Target, a nucleotidyltransferase domain-containing protein from a Nitrospirota bacterium: MMIEVFSLATIRERFGTGTPRRQFLYERLHAVVTRLYETGKVRHIYLFGSFSTEAPMPNDVDLFVVMAADFRTTGLPDELLAVFIHDTCRIRYNADVFWVTESIGAEHIADALTVFSRDRQFRTQPIVEVIP

Starting binder, a nanobody: QVQLQESGGGLVQAGGSLRLSCAVSGSRFRLYSYGWYRQAPGKQREFVASISPTGSTNYRDSVKGRFTISRDNAKNTVYLQMNSLKPEDTAVYYCNAKFFLLSPEDGEYNYWGQGTQVTVSS

Folding the sequences together gives this model.
Amino acid sequence: MMIEVFSLATIRERFGTGTPRRQFLYERLHAVVTRLYETGKVRHIYLFGSFSTEAPMPNDVDLFVVMAADFRTTGLPDELLAVFIHDTCRIRYNADVFWVTESIGAEHIADALTVFSRDRQFRTQPIVEVIP
Amino acid sequence: QVQLQESGGGLVQAGGSLRLSCAVSGSRFRLYSYGWYRQAPGKQREFVASISPTGSTNYRDSVKGRFTISRDNAKNTVYLQMNSLKPEDTAVYYCNAKFFLLSPEDGEYNYWGQGTQVTVSS
């Protein structure tokens, strides 16, 4: 599976313009990615779902995040912790964040990417990797 | 969050067939594994069948060849086709949804329906 790497600026240019809905969702993506990088433990952030496609009205931002094997949520400030609790992240950031640490292993990460890359008709849809 | 509503249960004679349906509300239907479980009075709830997001299936040995689980991603619906029913299949059948990844913080995203009664008369 080929996964292109886009900066946040490139993502804004490609996906975050054109409509107020996409502009709003880009702002949410930017906030979440910023929080994730504040941990110092991000290994990969993958954007998938309708926001990263040509869909006319995406509902939210979908991220699959791989954190360092030693990453722990213990002691995180509430704003950072919120990103790692699925329902709280949806409320605060309009984002579905699904995350693991590297400790699950490369094979399981690759399997997850395969599941995330399929649409409702089992067709392959793009996943992009996000960097600041 | 996911809500599950079962239907299709009822009374059927041994040897007959039933098709159970599980309507799934919420986004991300395709990212869940779905399962059917059953519970007869006085017994523990037991696994019947499951289907993964990629379509892989598993069955309890006693139902293999008689029951078929399937999913329709376009209709957000899971089915259990039950053929060659036996009195021992009598139970309340529950639909279950589990997200395909275990969340390190939230644990297992695991949702249950209310159940539908299946009664197989001899």

Numbering is sequential along each chain, with no antibody scheme applied. Nothing here has been made or tested in a lab; both structures and outcomes are computed.

The site is a hydrophobic patch formed by the target's strand residues Phe64, Phe98, Trp99 and Val100 and its helix residues Ala112, Val115 and Phe116, with polar groups around the rim. The nanobody's CDR3 covers much of it, while CDR1 reaches toward the loop at Arg118. Swaps always refer to the binder, and each round starts from the best design so far.

Round 1 is Leu31→Arg/Phe100→Leu/Tyr109→Pro. Leu31 in CDR1 rests on the target's Phe116, and in CDR3, Phe100 meets Ala112, Val115 and Phe116 while Tyr109 meets His86. Modeling suggests the binder loses affinity, so the starting design stays. No reliable pose emerges, though a charge at 31 plausibly suits its aromatic neighbor poorly.

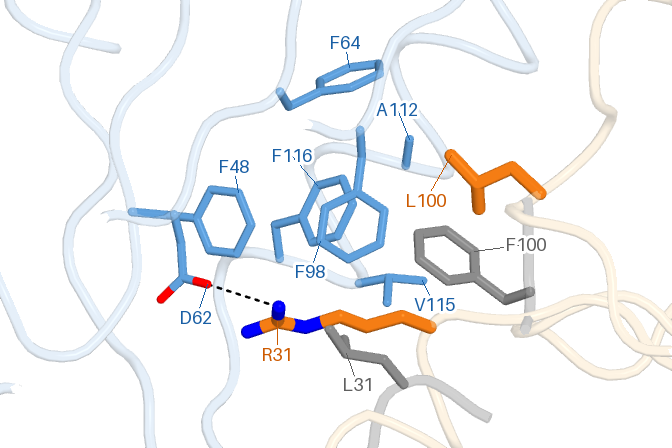
Leu31→Arg/Phe100→Leu near the target's Phe98, Val115 and Phe116, with old side chains gray, new ones orange and target residues blue. Only one of the repeated predictions is pictured each time, with dashes for its possible hydrogen bonds; only those that persist from model to model count as bonds in the text.

Round 2 tries Pro53→Leu/Leu102→Asn/Glu105→Asp. Pro53 in CDR2 sits on the target's Val115. In CDR3, Leu102 grazes Trp99, and Glu105 hydrogen-bonds to Thr73 and touches Phe84. The binder ends up binding better in the prediction, and all three swaps carry forward.

Leu53 stays on Val115 and Asp105 has no stable partner. Asn102 lies against Trp99, hydrogen-bonds to the backbone of Val97 and Trp99, and pairs its own backbone with Trp99. The pose shifts, moving the binder's Phe100 from Val115 and Phe116 to Val100 and Ile104. Satisfying the exposed strand backbone is a likely benefit, though no swap is tested alone.

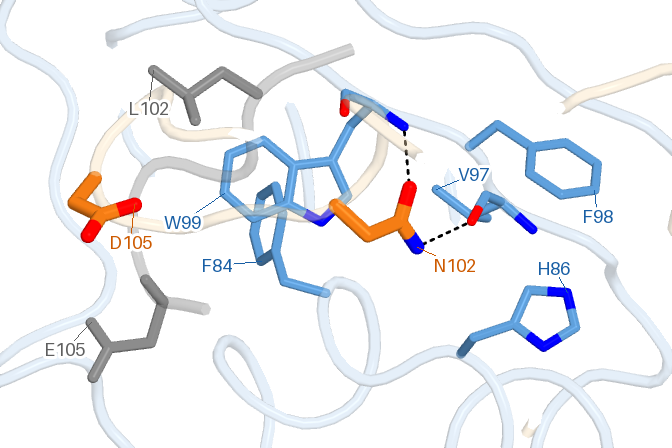
Glu105→Asp/Leu102→Asn near the target's Phe84, Val97 and Trp99, with the old binder laid onto the new pose.

Round 3 brings Ser27→Asn/Leu31→Glu/Phe100→Val. Ser27 in CDR1 skims the target's Arg120, Leu31 lies on Phe98 and Phe116, and Phe100 contacts Val100, Ile104, His108 and Ala112. The model estimates sharply diminished binding, and the swaps are dropped. The pose is uncertain, but a carboxylate among aromatic rings and a much smaller side chain at 100 could both hurt.

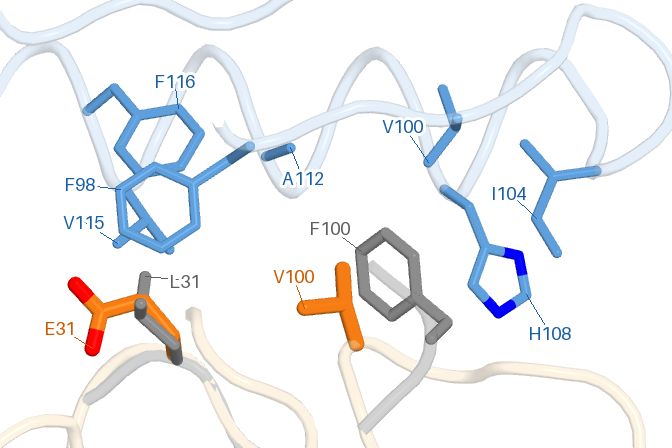
Phe100→Val/Leu31→Glu, laid onto the earlier pose, near the target's Phe98, Ile104 and Phe116.

Round 4 is Arg28→Thr/Asn102→Gly. Arg28 in CDR1 now hydrogen-bonds to the target's His86, and Asn102 holds the strand at Val97 and Trp99. This variant is a drop, with weaker predicted binding. The model cannot place it with confidence. Glycine has no amide side chain to offer the strand and may also loosen the loop.

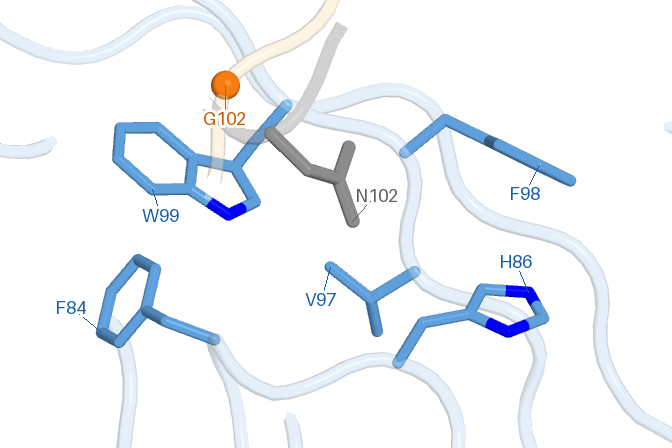
Asn102→Gly beside the target's Val97, Phe98 and Trp99.

Round 5 tests Leu53→Pro/Asn102→Leu/Pro104→Ser. Leu53 touches the target's Val115, Asn102 bonds to the strand, and Pro104 in CDR3 brushes Thr73 and Trp99. With these introduced, predicted affinity falls steeply, so they are discarded. There is no dependable pose, but two of the swaps undo round 2 changes, which suggests that at least one of those mattered.

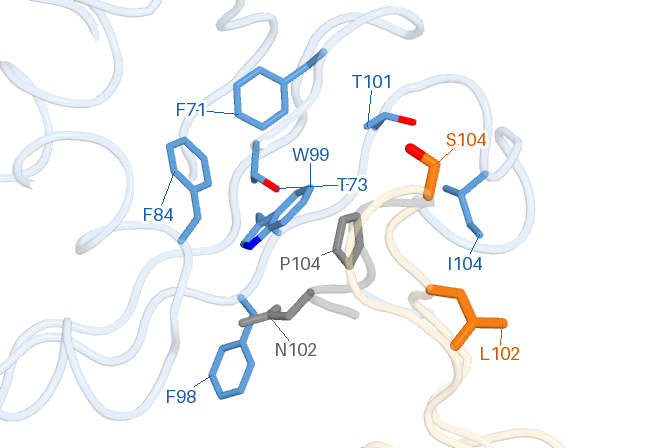
Asn102→Leu/Pro104→Ser, laid onto the earlier pose, near the target's Thr73, Phe84 and Trp99.

Round 6 combines Arg30→Asp/Phe100→Met/Asp106→Phe. Arg30 in CDR1 hydrogen-bonds to the target's backbone at Val115 and Arg118, Phe100 sits by Val100 and Ile104, and Asp106 in CDR3 lightly touches Ala69, Thr101 and Ser103. Modeling suggests a large loss of affinity, and nothing is kept. The placement is unresolved, but aspartate cannot donate hydrogen bonds to backbone carbonyls as arginine does.

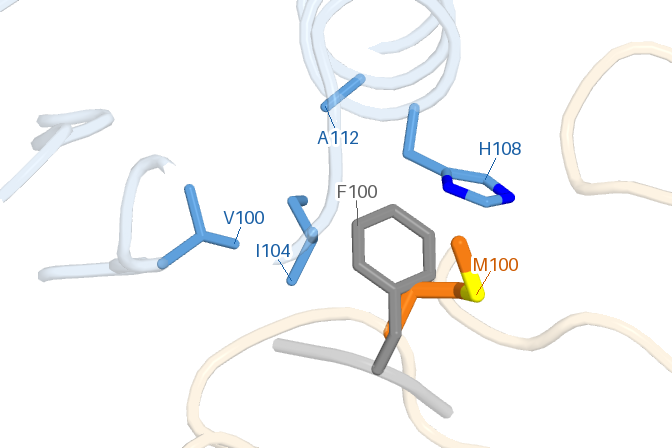
Phe100→Met among the target's Val100, Ile104, His108 and Ala112.

Round 7 is Arg30→Phe/Ser52→Asn. Arg30 has the same backbone partners, and Ser52 in CDR2 just reaches the target's Asp111. The binder is predicted to end up binding worse, so the pair is set aside. No trustworthy pose comes out, though a phenyl ring would leave those backbone groups without their donor.

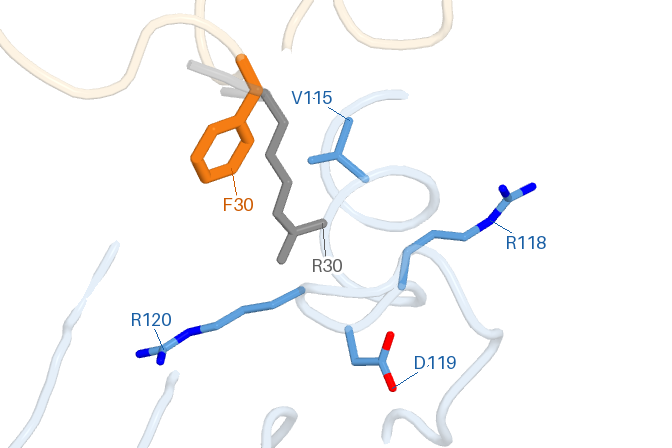
Arg30→Phe near the target's Val115, Arg118 and Asp119.

Round 8 tries Arg28→Gln/Leu101→Glu/Asp106→Tyr. Arg28 bonds to the target's His86, Leu101 in CDR3 nestles against Phe64 and Phe98, and Asp106 is only loosely engaged. The model estimates reduced binding, and the round 2 design stays.

Gln28 makes only glancing contacts, Glu101 finds no lasting partner, and Arg30 loses its bond to Val115. New packing, including Tyr106 on the target's Trp99, apparently cannot compensate. A charged residue is probably a poor fit for the hydrophobic spot at 101.

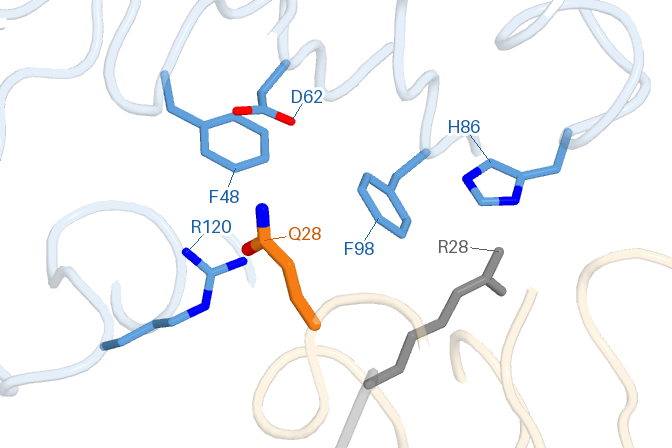
Arg28→Gln with the target's Asp62, His86, Phe98 and Arg120.

Round 9 brings Leu53→Phe/Phe100→His/Pro104→Gln. Leu53 covers the target's Val115, Phe100 lies between Val100, Ile104, His108 and Ala112, and Pro104 skims Thr73 and Trp99. The variant is dropped, with far weaker predicted binding. Without a firm pose the cause is open, but histidine is rather polar for that mostly hydrophobic niche.

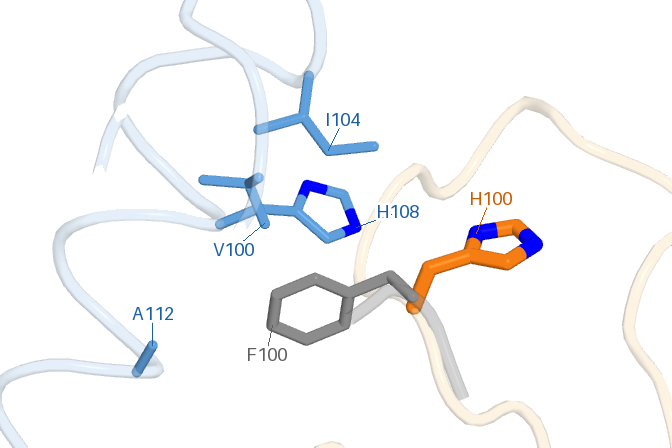
Phe100→His, laid onto the earlier pose, near the target's Val100, Ile104 and His108.

Round 10 is Arg30→Tyr/Pro104→Leu, replacing the donor to the target's Val115 and Arg118 backbone and the proline near Thr73 and Trp99. With these in place, computed affinity falls, and neither is kept. The model settles on no clear pose. Tyrosine's hydroxyl presumably cannot match the reach and multiple donors of arginine.

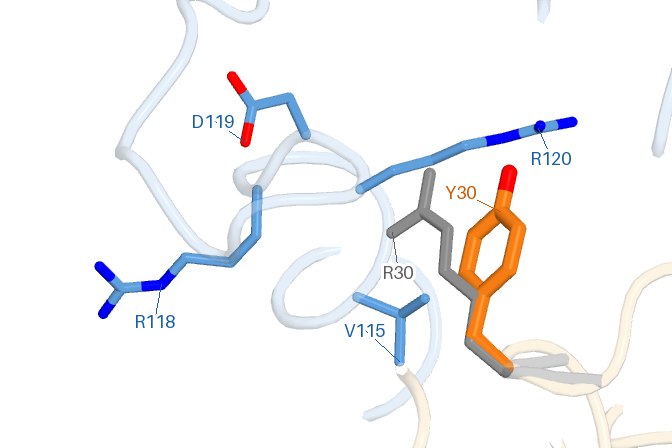
Arg30→Tyr, laid onto the earlier pose, near the target's Val115, Arg118 and Asp119.

Round 11 pairs Arg30→His/Leu53→Phe. Both old residues touch the target's Val115, and Arg30 also bonds to the Arg118 backbone. Modeling suggests the binder loses much of its affinity, so both are rejected. The pose is again doubtful. Histidine may be too short for the backbone bonds, and phenylalanine may crowd the helix.

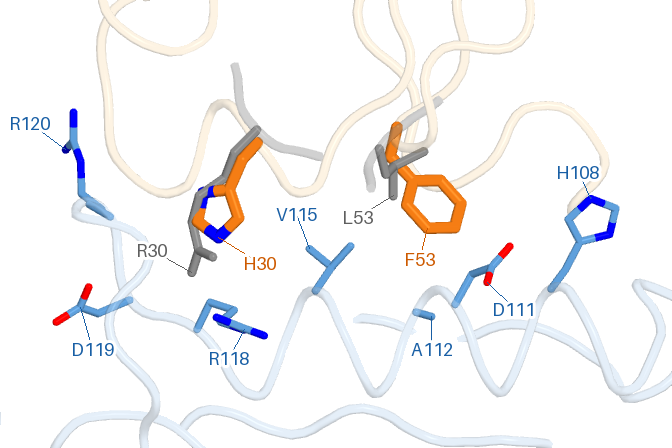
Arg30→His/Leu53→Phe near the target's Asp111, Val115 and Arg118.

Round 12 tests Arg28→His/Thr54→Ile. Arg28 sits against the target's His86, and Thr54 in CDR2 rests on Asp111 and Thr114. The binder ends up with better predicted binding, making this the best design so far.

His28 now lies on Phe98, and Ile54 keeps the threonine's partners. Leu31 gains contact with Val115, while Phe100 lets go of Ala112. Ring-on-ring packing at 28 and more nonpolar surface against the helix at 54 could each contribute.

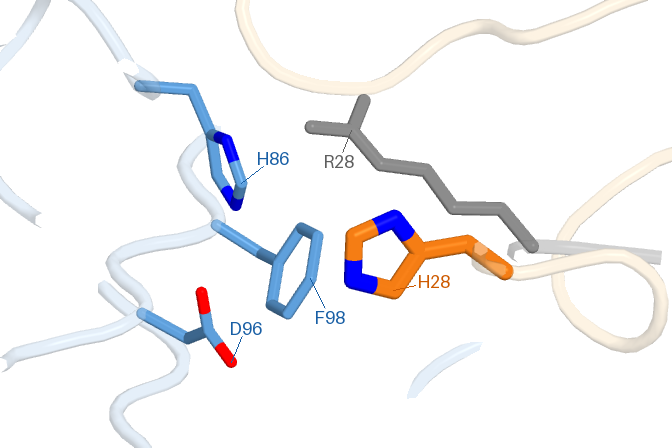
Arg28→His near the target's His86, Asp96 and Phe98.

Round 13 is Ser56→Arg/Leu101→Phe. Ser56 in CDR2 has no regular partner, and Leu101 contacts the target's Phe64 and Phe98. The model estimates a boost in binding, and both swaps carry forward.

Arg56 forms salt bridges with Glu107 and Asp111. Phe101 keeps the leucine's partners and adds Val100, Ala112 and Phe116, although Arg30 and Leu31 stop packing against Val115. Both swaps look sensible: a long cation reaches the helix's acidic face, and a larger ring fills the hydrophobic pocket.

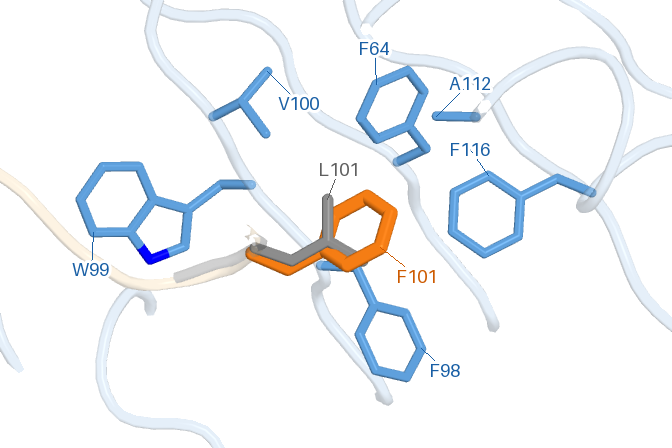
Leu101→Phe among the target's Phe64, Phe98, Val100, Ala112 and Phe116.

Round 14 tries Ser103→Asp/Pro104→Val in CDR3. Both old residues graze the target's Trp99, and Pro104 also grazes Thr73. This one is a drop, predicted to bind worse. Asp103 remains marginal, the Val104 backbone hydrogen-bonds to Thr73, and Phe100 loses His108. The contacts explain little, though proline may have been helping to shape the loop.

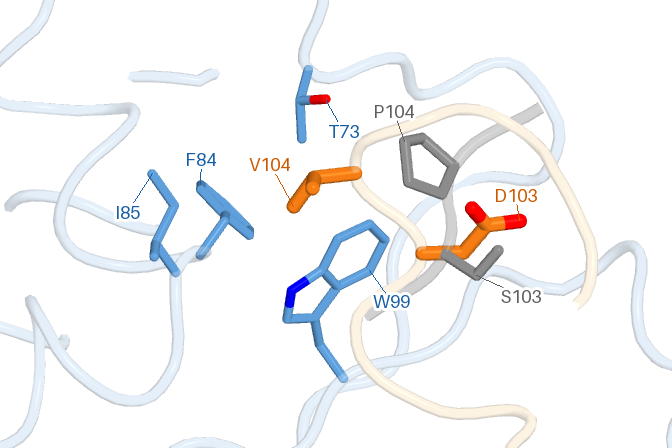
Pro104→Val/Ser103→Asp near the target's Thr73, Phe84 and Trp99, with the old binder laid onto the new pose.

Round 15 combines Phe100→Leu/Phe101→Tyr/Asp106→Glu. Phe100 meets the target's Val100, Ile104 and His108, Phe101 fills the pocket, and Asp106 now hydrogen-bonds to the target's Ser103. With these introduced, predicted affinity plunges, and the round 13 design stays.

Leu100 touches Phe64 and Val100, and Glu106 moves to Arg72. Tyr101 loses the pocket and merely brushes Ile104, probably because its hydroxyl is hard to bury there.

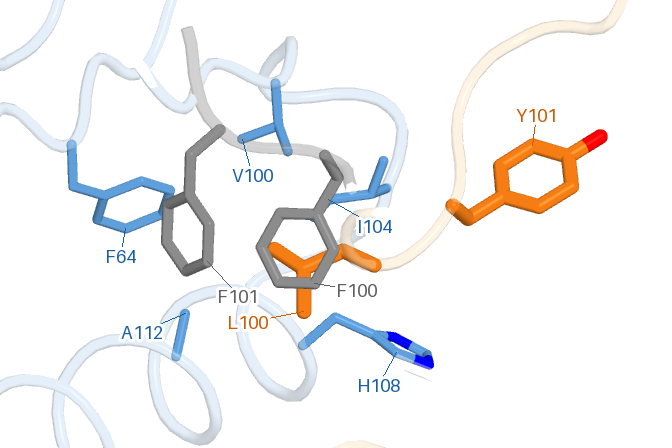
Phe101→Tyr/Phe100→Leu near the target's Phe64, Val100 and Ile104, with the old binder laid onto the new pose.

Round 16 is His28→Tyr/Phe100→Leu. His28 lies on the target's Phe98, and Phe100 on Val100, Ile104 and His108. Modeling suggests affinity is roughly retained, so the best design so far is unchanged.

Tyr28 spans His86 and Phe98, while Leu100 only skims Val100 and Ile104. Either both swaps are tolerated or one offsets the other. Leucine at 100 is therefore unlikely to explain round 15 by itself.

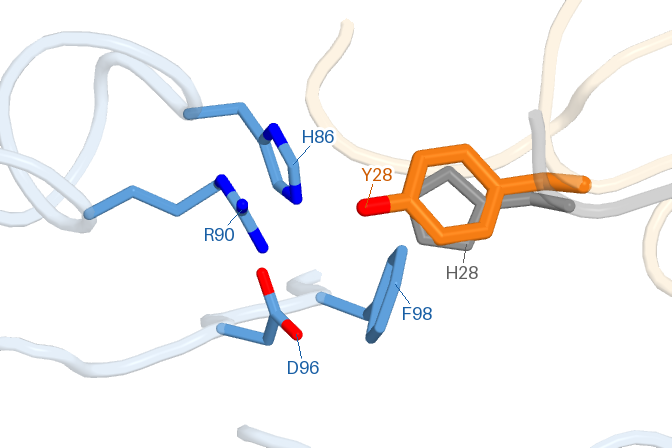
His28→Tyr near the target's His86, Arg90 and Phe98.

Round 17 brings His28→Met/Asn102→Val/Pro104→Tyr. His28 touches the target's Phe98, Asn102 bonds to Val97 and Trp99, and Pro104 sits lightly by Thr73 and Trp99. The binder ends up binding worse in the model, and the swaps are left behind.

Met28 keeps Phe98, and Tyr104 gains Thr73, Leu81 and Ile85. Val102 preserves the packing and backbone pairing with Trp99 but cannot make side-chain hydrogen bonds. That loss may outweigh the extra packing.

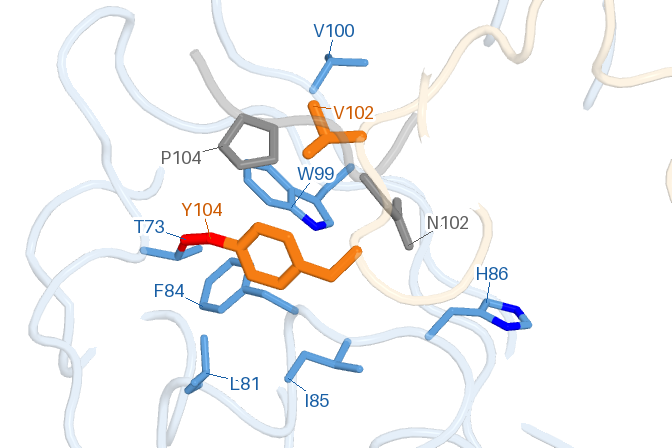
Asn102→Val/Pro104→Tyr near the target's Thr73, Leu81, Ile85 and Trp99.

Round 18 tests Ile54→Lys/Asp105→Tyr. Ile54 rests on the target's Asp111 and Thr114, and Asp105 has no consistent contact. The model estimates greatly diminished binding, so neither swap is kept.

Lys54 adds a salt bridge to Asp111 and Tyr105 reaches Ile85, but the pose shifts and Asn102 loses its side-chain bonds to Val97 and Trp99. The new rim contacts seem to come at the expense of that strand anchor.

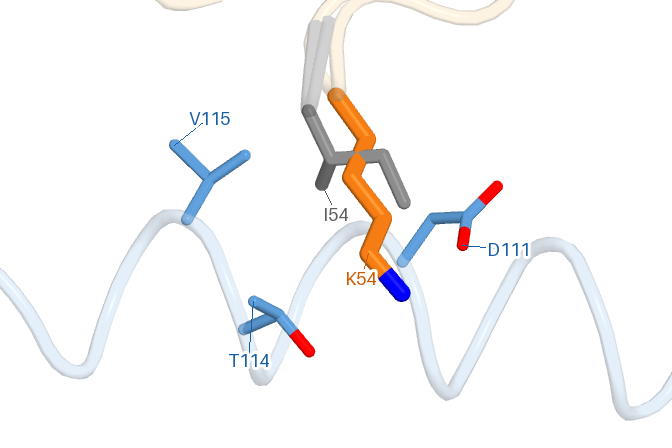
Ile54→Lys near the target's Asp111, Thr114 and Val115.

The best design overall is the one from round 13: QVQLQESGGGLVQAGGSLRLSCAVSGSHFRLYSYGWYRQAPGKQREFVASISLIGRTNYRDSVKGRFTISRDNAKNTVYLQMNSLKPEDTAVYYCNAKFFFNSPDDGEYNYWGQGTQVTVSS

It carries Arg28→His/Pro53→Leu/Thr54→Ile/Ser56→Arg/Leu101→Phe/Leu102→Asn/Glu105→Asp. It is predicted to bind far better than the start, with moderate confidence in the modeled interface.

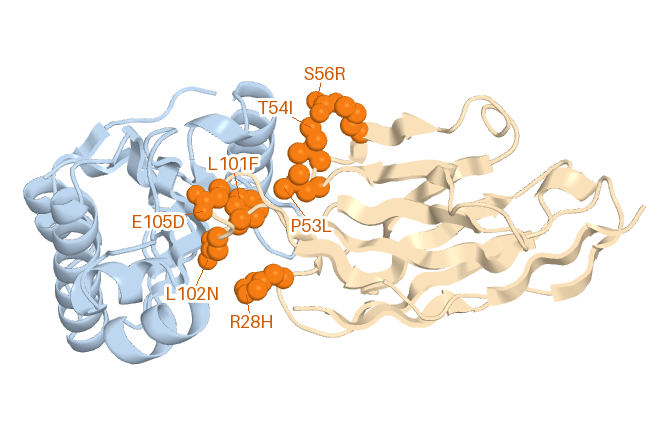
The whole final complex, with the target pale blue, the binder pale orange and side chains that differ from the start as orange spheres.

Since the swaps always came in groups, their individual roles are inferences. The predictions favor a hydrophobic center: phenylalanine at binder position 101 in the pocket of the target's Phe64, Phe98, Val100, Ala112 and Phe116, Leu31 and Phe99 against Phe98, and a sizable nonpolar residue at 100 by Val100 and Ile104. Around it they favor donors for the target's backbone, with Asn102 at Val97 and Trp99 and Arg30 at Val115 and Arg118. Along the helix they favor aliphatic residues at 53 and 54 and arginine at 56 for Glu107 and Asp111, while a ring at 28 suits Phe98.

The predictions argue against charges at 31 or 101, tyrosine at 101, phenylalanine at 53, and replacing Arg30, Asn102 or Pro104. They also give no support to adding rim contacts at the cost of the pocket or the backbone hydrogen bonds.